# Designing an antibody Fv against RelE

The target is RelE, a possible toxin-antitoxin stability system protein.

Target sequence: MKYDVEYSKTAVNTIKKMNSSTSKLIRTWIEKNLINTENPRIKGKALTSDLKGLWRYRVGDYRILAEIQDNKIVILILD

Starting Fv, numbered sequentially along each chain: VH: EVQLVESGGGLVQPGGSLRLSCAASGFTISSNAMHWVRQAPGKGLEWVASIDLEESSISYADSVKGRFTISADTSKNTAYLQMNSLRAEDTAVYYCARLNGFSPYYWGQGTLVTVSS VL: DIQMTQSPSSLSASVGDRVTITCRASQSISDDLAWYQQKPGKAPKLLIYSADILKSGVPSRFSGSRSGTDFTLTISSLQPEDFATYYCQQLYSYPYTFGQGTKVEIK

Here is the predicted structure of the unmutated complex.
Amino acid sequence: MKYDVEYSKTAVNTIKKMNSSTSKLIRTWIEKNLINTENPRIKGKALTSDLKGLWRYRVGDYRILAEIQDNKIVILILD
Amino acid sequence: EVQLVESGGGLVQPGGSLRLSCAASGFTISSNAMHWVRQAPGKGLEWVASIDLEESSISYADSVKGRFTISADTSKNTAYLQMNSLRAEDTAVYYCARLNGFSPYYWGQGTLVTVSS
Amino acid sequence: DIQMTQSPSSLSASVGDRVTITCRASQSISDDLAWYQQKPGKAPKLLIYSADILKSGVPSRFSGSRSGTDFTLTISSLQPEDFATYYCQQLYSYPYTFGQGTKVEIK
């Protein structure tokens, strides 16, 4: 099963505020590693406690907070 | 798998009306912006309308304002383009597209609208 | 309205050639530009969005760049399947205008 990627409005706004090199690094990573992946968890880490049910990916100095649903990864926040 | 299927095109006389449909599968239209884009025979691409239900945002090209209405039915996961007061220059293949938050990322195959006497 | 001036309108090239297509925006559009490929009788396909982000599955011979209001699509080594018409589109503000298109033909 291949996963689609959706961005929350918060994530889109954050990406648009980044400098272009950082934005390119993050979006290129998502395009290469998450879109159409058959294993959305392999490069991520499951979160616990308050964030139980969510996943985190690291790209350079940034964290991508995501929710893995049945057929898609929803990008929630980047920091 | 994301799919977009347009329908409702056909032959219509000037001044007539048609409603185009864009049936979506593999995603929900309530969470994603949608565009209609048209292409007259032998011509380039022209953006026609956009809808983003999450932001309650609708926009139209000047060439269609007042004549076309974009809408969506979330229970049917379908976007629509109601086209009224059709003119010969509205003759085109009409595409729908889903954005990825930045740009039209997924496209349908298009439906032909011919406006002719 | 933001006008997108695309050039050239057509070009002839051989397999293996480096091909460059440009779009100039009539005002600043940030990085909010997409490039599409379209073959006859088919829907457009997104190649690059946000000026230089390669869509998943698009060959790495395609690249995009920006200098101010000038945007460039480059095909580093043209392949037989790359003969098509290419369009740019600004996504900065309504109306989301397209360039006029560039037809790339076999020499």

Nothing here is measured: every structure and every effect on binding is a model's prediction.

## Heavy-chain S56D + L99D

Is heavy-chain S56D + L99D predicted to strengthen or weaken binding? To strengthen it, so this mutant becomes the working design. Neither position, in CDR-H2 and CDR-H3 respectively, touches the target steadily before or after. Light-chain Ser56 gains a hydrogen bond to target Asn36, while heavy-chain contacts with target Glu6 and Lys9 disappear. The contacts leave the improvement unexplained.

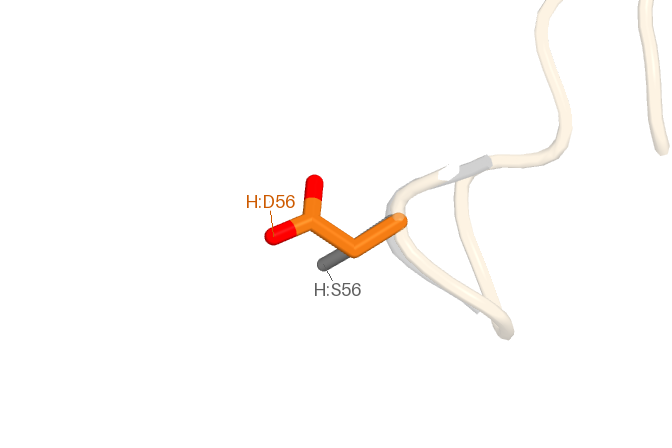
Heavy-chain S56D, with the old binder overlaid on the new pose; old side chains are gray, new ones orange and target residues blue, though none is near enough here. Dashes in these pictures mark polar contacts in a single prediction; the text follows the consensus of the predictions, so the two can differ.

## Heavy-chain F102Y + light-chain I53F

Does the model favour or disfavour complex formation with heavy-chain F102Y + light-chain I53F? It strongly disfavours it. In CDR-H3, Phe102 nestles against target Tyr7, Val12, Ile15, Lys16 and Arg27; tyrosine loses Ile15 and Lys16. In CDR-L2, Ile53 lies against target Lys24 and Arg27; phenylalanine keeps only Arg27. The pose shifts, and either larger side chain could be responsible.

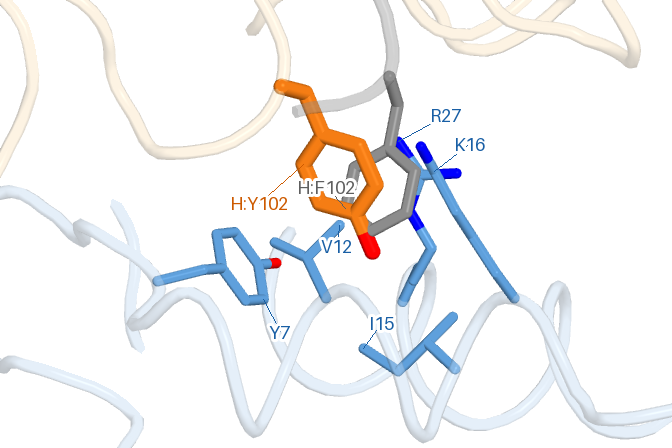
Heavy-chain F102Y with target Tyr7, Val12, Ile15, Lys16 and Arg27.

## Heavy-chain N100I

Suppose we swap in heavy-chain N100I: is that an upgrade? No, a predicted downgrade. This CDR-H3 asparagine only grazes target Tyr7 and Val12. Isoleucine meets target Glu6 and forms a backbone hydrogen bond with Tyr7, but the Fv moves, and light-chain Ser56 loses target Ile35 and Asn36. The new contacts apparently fail to repay that loss.

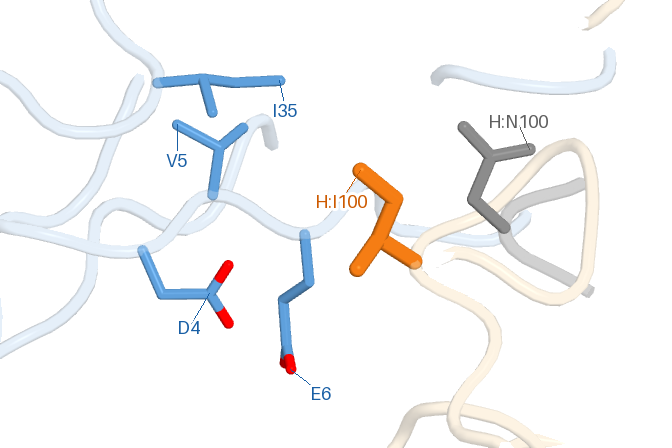
Heavy-chain N100I with target Asp4, Val5, Glu6 and Ile35.

## Heavy-chain Y105V + light-chain I53V

Should heavy-chain Y105V + light-chain I53V tighten or loosen binding? The prediction is much looser binding. Tyr105 in CDR-H3 rests against target Glu31 and hydrogen-bonds to it; valine, short and without a hydroxyl, does neither. Light-chain Val53 keeps target Arg27 but loses Lys24, and the pose changes. Both replacements remove contacts, so we cannot apportion blame.

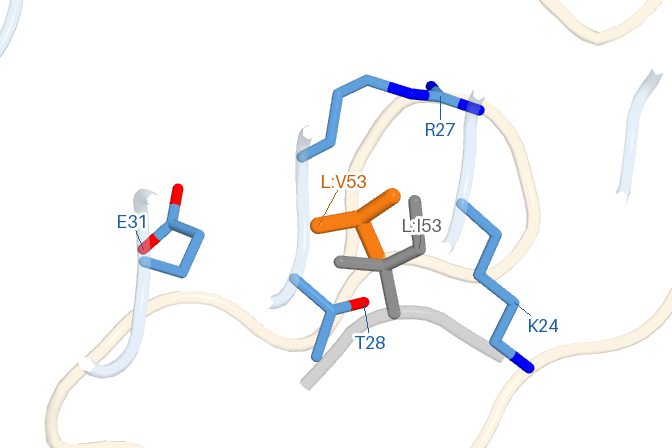
Light-chain I53V with target Lys24, Arg27, Thr28 and Glu31.

## Heavy-chain Y106S + light-chain D31I

Is the modelled complex favoured or disfavoured by heavy-chain Y106S + light-chain D31I? Disfavoured. Serine gives up the packing and hydrogen bond between CDR-H3 Tyr106 and target Asp4. In CDR-L1, isoleucine cannot reproduce Asp31's hydrogen bond to target Ser20 and merely brushes Arg27. The Fv resettles, gaining salt bridges that seem insufficient compensation.

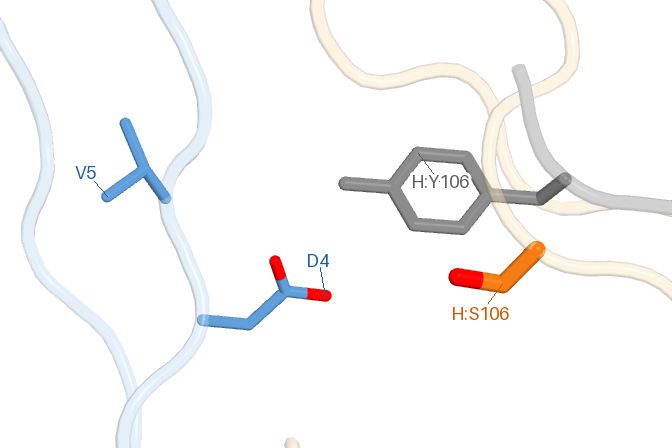
Heavy-chain Y106S with target Asp4 and Val5.

## Heavy-chain S30H

Would heavy-chain S30H be an upgrade? Yes, a predicted upgrade, and it enters the working design. Ser30 in CDR-H1 hardly reaches target Glu6, and histidine has no lasting target contact, so direct contacts offer no explanation.

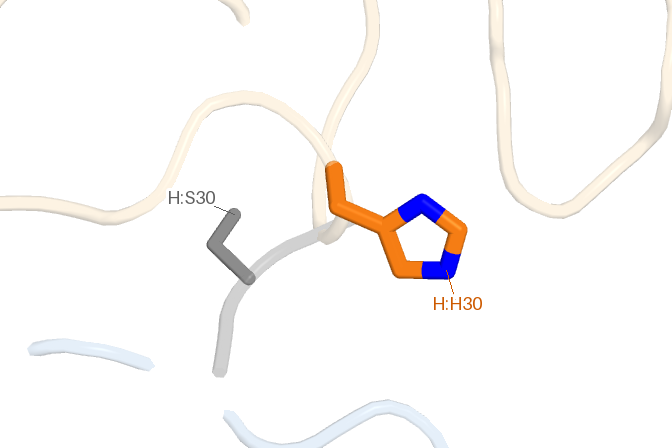
Heavy-chain S30H, with the old binder overlaid on the new pose and no target residue nearby.

## Heavy-chain Y105L

Is heavy-chain Y105L predicted to strengthen or weaken binding? To weaken it greatly. Leucine is hydrophobic but cannot supply tyrosine's hydrogen bond to target Glu31, and the model finds no reliable way to dock this mutant. With the replacement isolated, we can infer that tyrosine's ring, hydroxyl or both matter.

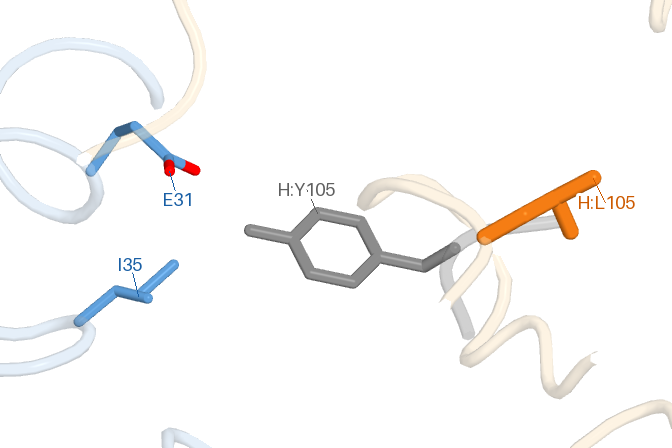
Heavy-chain Y105L with target Glu31 and Ile35.

## Heavy-chain F102I

Does heavy-chain F102I favour or disfavour the computed complex? It disfavours it heavily. Isoleucine retains phenylalanine's target partners except Lys16, but heavy-chain Gly101 also loses its backbone hydrogen bond to that lysine, and heavy-chain Tyr105 leaves target Glu31. Hydrophobicity alone seems inadequate; the flat ring may seat the whole loop.

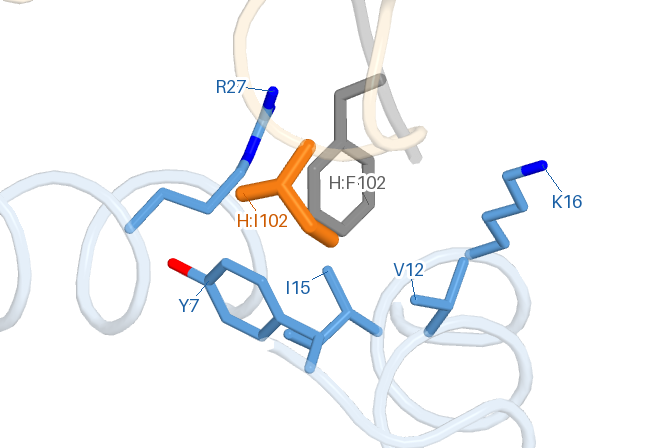
Heavy-chain F102I with target Tyr7, Val12, Ile15, Lys16 and Arg27.

## Heavy-chain E54S + light-chain L54I

Suppose we try heavy-chain E54S + light-chain L54I: an upgrade? Yes, the model says, and both join the working design. In CDR-H2, Glu54 scarcely touches target Lys9, whereas Ser54 hydrogen-bonds to it through its own backbone. The CDR-L2 position skims target Glu31 with either side chain. The new bond may help, but neither replacement is tested alone.

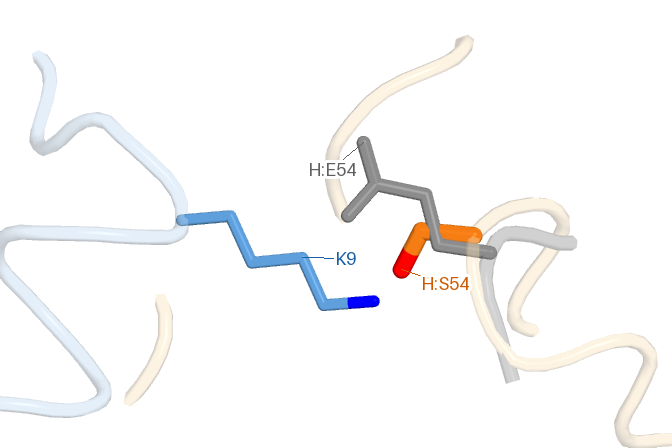
Heavy-chain E54S with target Lys9.

## Light-chain D31K

Is light-chain D31K expected to strengthen or weaken binding? To weaken it sharply. In the working design, Asp31 hydrogen-bonds to target Ser20 and makes both packing and a salt bridge with Lys24. Lysine preserves only the Ser20 bond, and light-chain Ser50 loses its backbone bond to target Lys24. Positive charge facing positive charge is the likely problem.

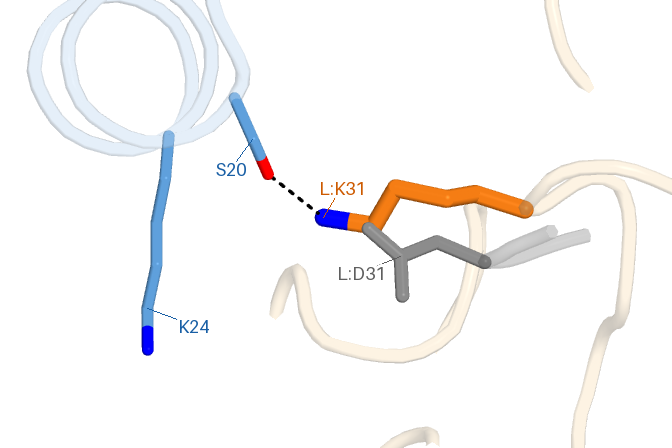
Light-chain D31K with target Ser20 and Lys24.

## Heavy-chain F102R

Is predicted complex formation favoured or disfavoured by heavy-chain F102R? Strongly disfavoured, with no dependable pose emerging. Phenylalanine occupies a largely nonpolar patch bordered by target Lys16 and Arg27. Arginine would plausibly bury a charge there, beside like charges.

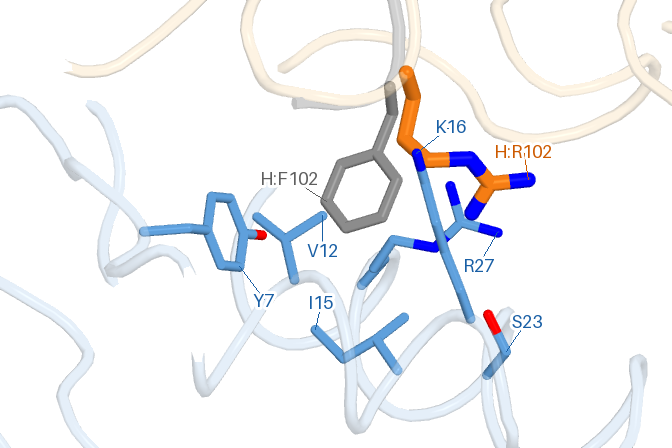
Heavy-chain F102R, overlaid on the earlier pose, with target Tyr7, Val12, Ile15, Lys16, Ser23 and Arg27.

## Heavy-chain H30S + light-chain Y92D

Would heavy-chain H30S + light-chain Y92D be a step up? No, a predicted step down. Neither this CDR-H1 position nor the CDR-L3 one holds the target, before or after. The result fits the earlier preference for histidine, but contacts cannot explain it, and Y92D may contribute.

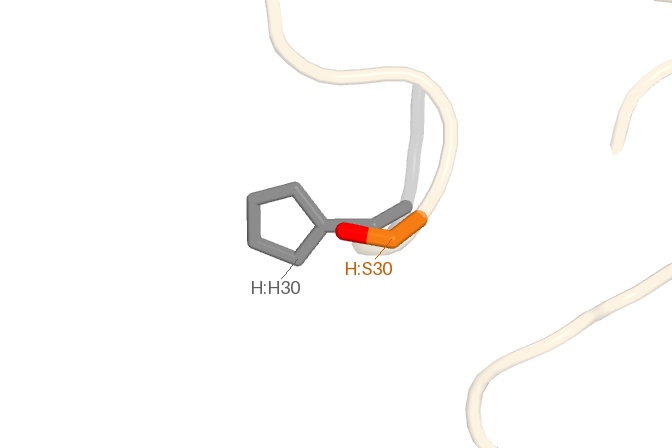
Heavy-chain H30S, with no target residue nearby.

## Light-chain S56Y

Is light-chain S56Y predicted to strengthen or weaken binding? To weaken it. Ser56 in CDR-L2 fits against target Glu31 and Ile35, hydrogen-bonding to their backbones and to Asn36. Tyrosine still touches Ile35 and Asn36 and bonds to Glu31 through its own backbone, but loses the bonds to the target's backbone. A small hydroxyl probably fits this niche better.

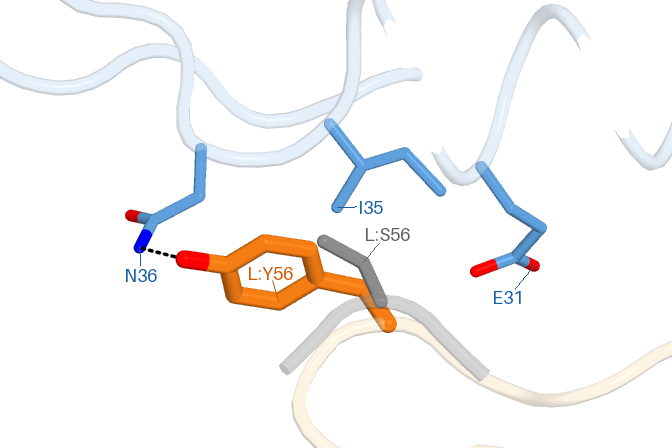
Light-chain S56Y with target Glu31, Ile35 and Asn36.

## Heavy-chain E55D + D99L

Does the model favour or disfavour the complex with heavy-chain E55D + D99L? It disfavours it markedly. The shorter CDR-H2 acid keeps the salt bridge to target Lys9, and position 99 remains out of contact. Elsewhere, heavy-chain Gly101 loses its bond to target Lys16, and light-chain Ser56 its bond to Ile35. Either replacement might act indirectly, through loop shape.

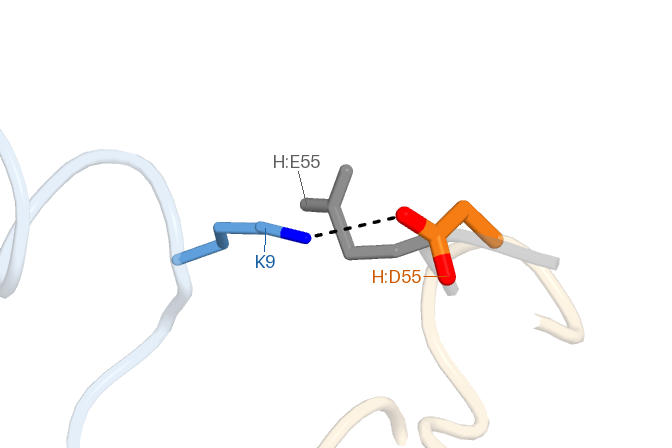
Heavy-chain E55D with target Lys9, the old binder overlaid on the new pose.

## Heavy-chain G101V + light-chain I53L

Suppose we introduce heavy-chain G101V + light-chain I53L: an upgrade? No, a large predicted downgrade. In CDR-H3, valine trades glycine's backbone bond to target Lys16 for packing against Ile15 and Lys16. Light-chain Leu53 keeps target Lys24 but exchanges Arg27 for Thr28. The pose moves, breaking heavy-chain Tyr105's bond to target Glu31. Crowding at position 101 is one possible cause.

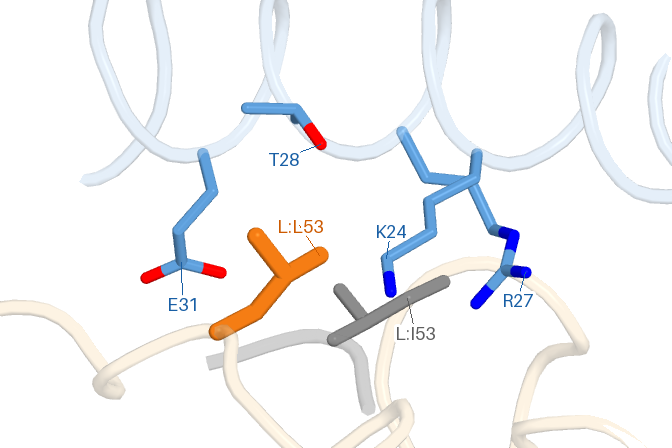
Light-chain I53L with target Lys24, Arg27, Thr28 and Glu31.

## Heavy-chain R98Y + Y105R

Should heavy-chain R98Y + Y105R strengthen or weaken binding? It is predicted to weaken it greatly. At the base of CDR-H3, Arg98 only grazes target Glu6, while tyrosine packs and hydrogen-bonds there. Arg105 replaces tyrosine's contacts to target Glu31 with a salt bridge and touches Ile35. Yet heavy-chain Gly101 and Phe102 both lose target Lys16, suggesting that attractive new pairings can unseat their neighbours.

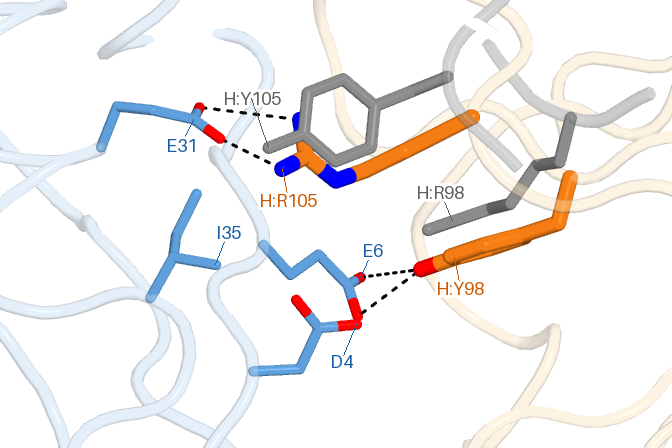
Heavy-chain R98Y + Y105R with target Asp4, Glu6, Glu31 and Ile35.

## Heavy-chain G26S + light-chain Y49T

Is the computed complex favoured or disfavoured by heavy-chain G26S + light-chain Y49T? Disfavoured. The CDR-H1 position stays peripheral, brushing target Asn71 instead of Lys72. Light-chain framework Tyr49 packs against and hydrogen-bonds to target Glu31; the shorter threonine bonds to Arg27 instead. Light-chain Asp31 also loses its bond to target Ser20. Losing the tyrosine is the likelier cause, though it is not isolated.

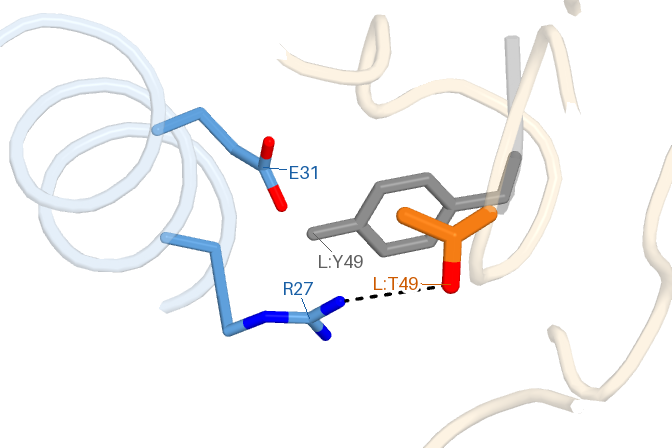
Light-chain Y49T with target Arg27 and Glu31.

## Heavy-chain H30S + E55D

Would heavy-chain H30S + E55D be an upgrade? No, a steep predicted downgrade. Position 30 again makes no steady contact, and this time Asp55 loses the salt bridge to target Lys9, although heavy-chain Asp52 gains one. Bonds to target Lys16 and Ser20 also vanish. Both E55D mutants fare badly, but each also undoes an accepted replacement.

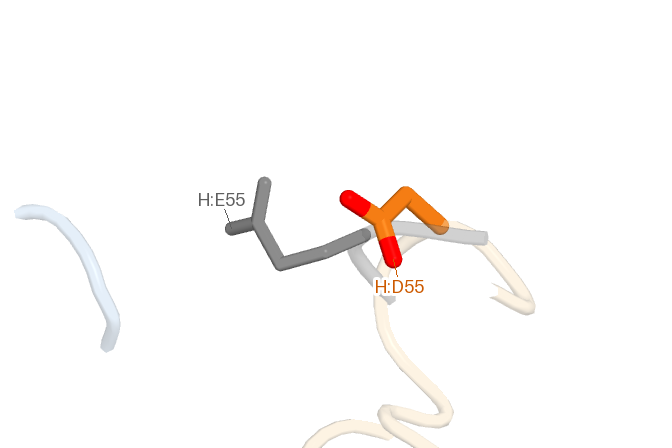
Heavy-chain E55D, with the old binder overlaid on the new pose and no target residue nearby.

## The resulting design

The best design carries heavy-chain S30H + E54S + S56D + L99D and light-chain L54I. It is predicted to bind far better than the start, with a confidently modelled interface.

Final sequence: VH: EVQLVESGGGLVQPGGSLRLSCAASGFTIHSNAMHWVRQAPGKGLEWVASIDLSEDSISYADSVKGRFTISADTSKNTAYLQMNSLRAEDTAVYYCARDNGFSPYYWGQGTLVTVSS VL: DIQMTQSPSSLSASVGDRVTITCRASQSISDDLAWYQQKPGKAPKLLIYSADIIKSGVPSRFSGSRSGTDFTLTISSLQPEDFATYYCQQLYSYPYTFGQGTKVEIK

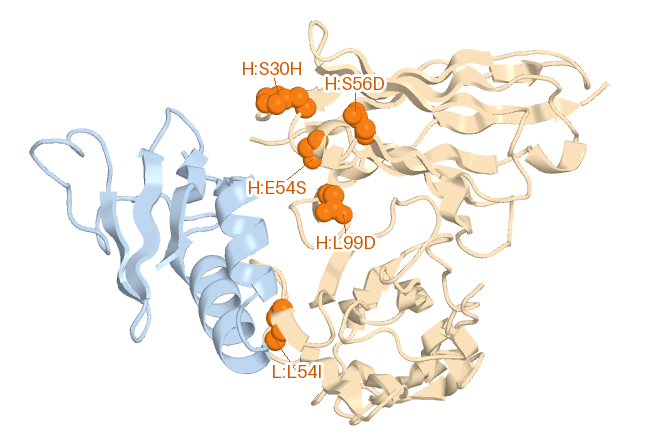
The final complex, with the target pale blue, the binder pale orange and changed side chains as orange spheres.

## What RelE wants from a binder

The predictions favour phenylalanine at heavy-chain 102, against target Tyr7, Val12, Ile15, Lys16 and Arg27. Around target Glu31, Ile35 and Asn36, they favour tyrosine at heavy-chain 105 and a small serine at light-chain 56. Target Lys24 suits negative charge, supplied by light-chain Asp31 and Asp52.

Evidence from paired replacements more tentatively supports keeping heavy-chain Gly101 beside target Lys16, heavy-chain Tyr106 on target Asp4, and heavy-chain Ser54 and Glu55 at target Lys9. The same goes for light-chain Tyr49 on target Glu31 and light-chain Ile53 across target Lys24 and Arg27.

The predictions argue against removing the contacting aromatics, adding bulk at light-chain 56, placing positive charge near the target's basic residues, or gaining contacts that displace the Fv. The favoured replacements all lie at the rim or outside direct contact, leaving the central side chains intact.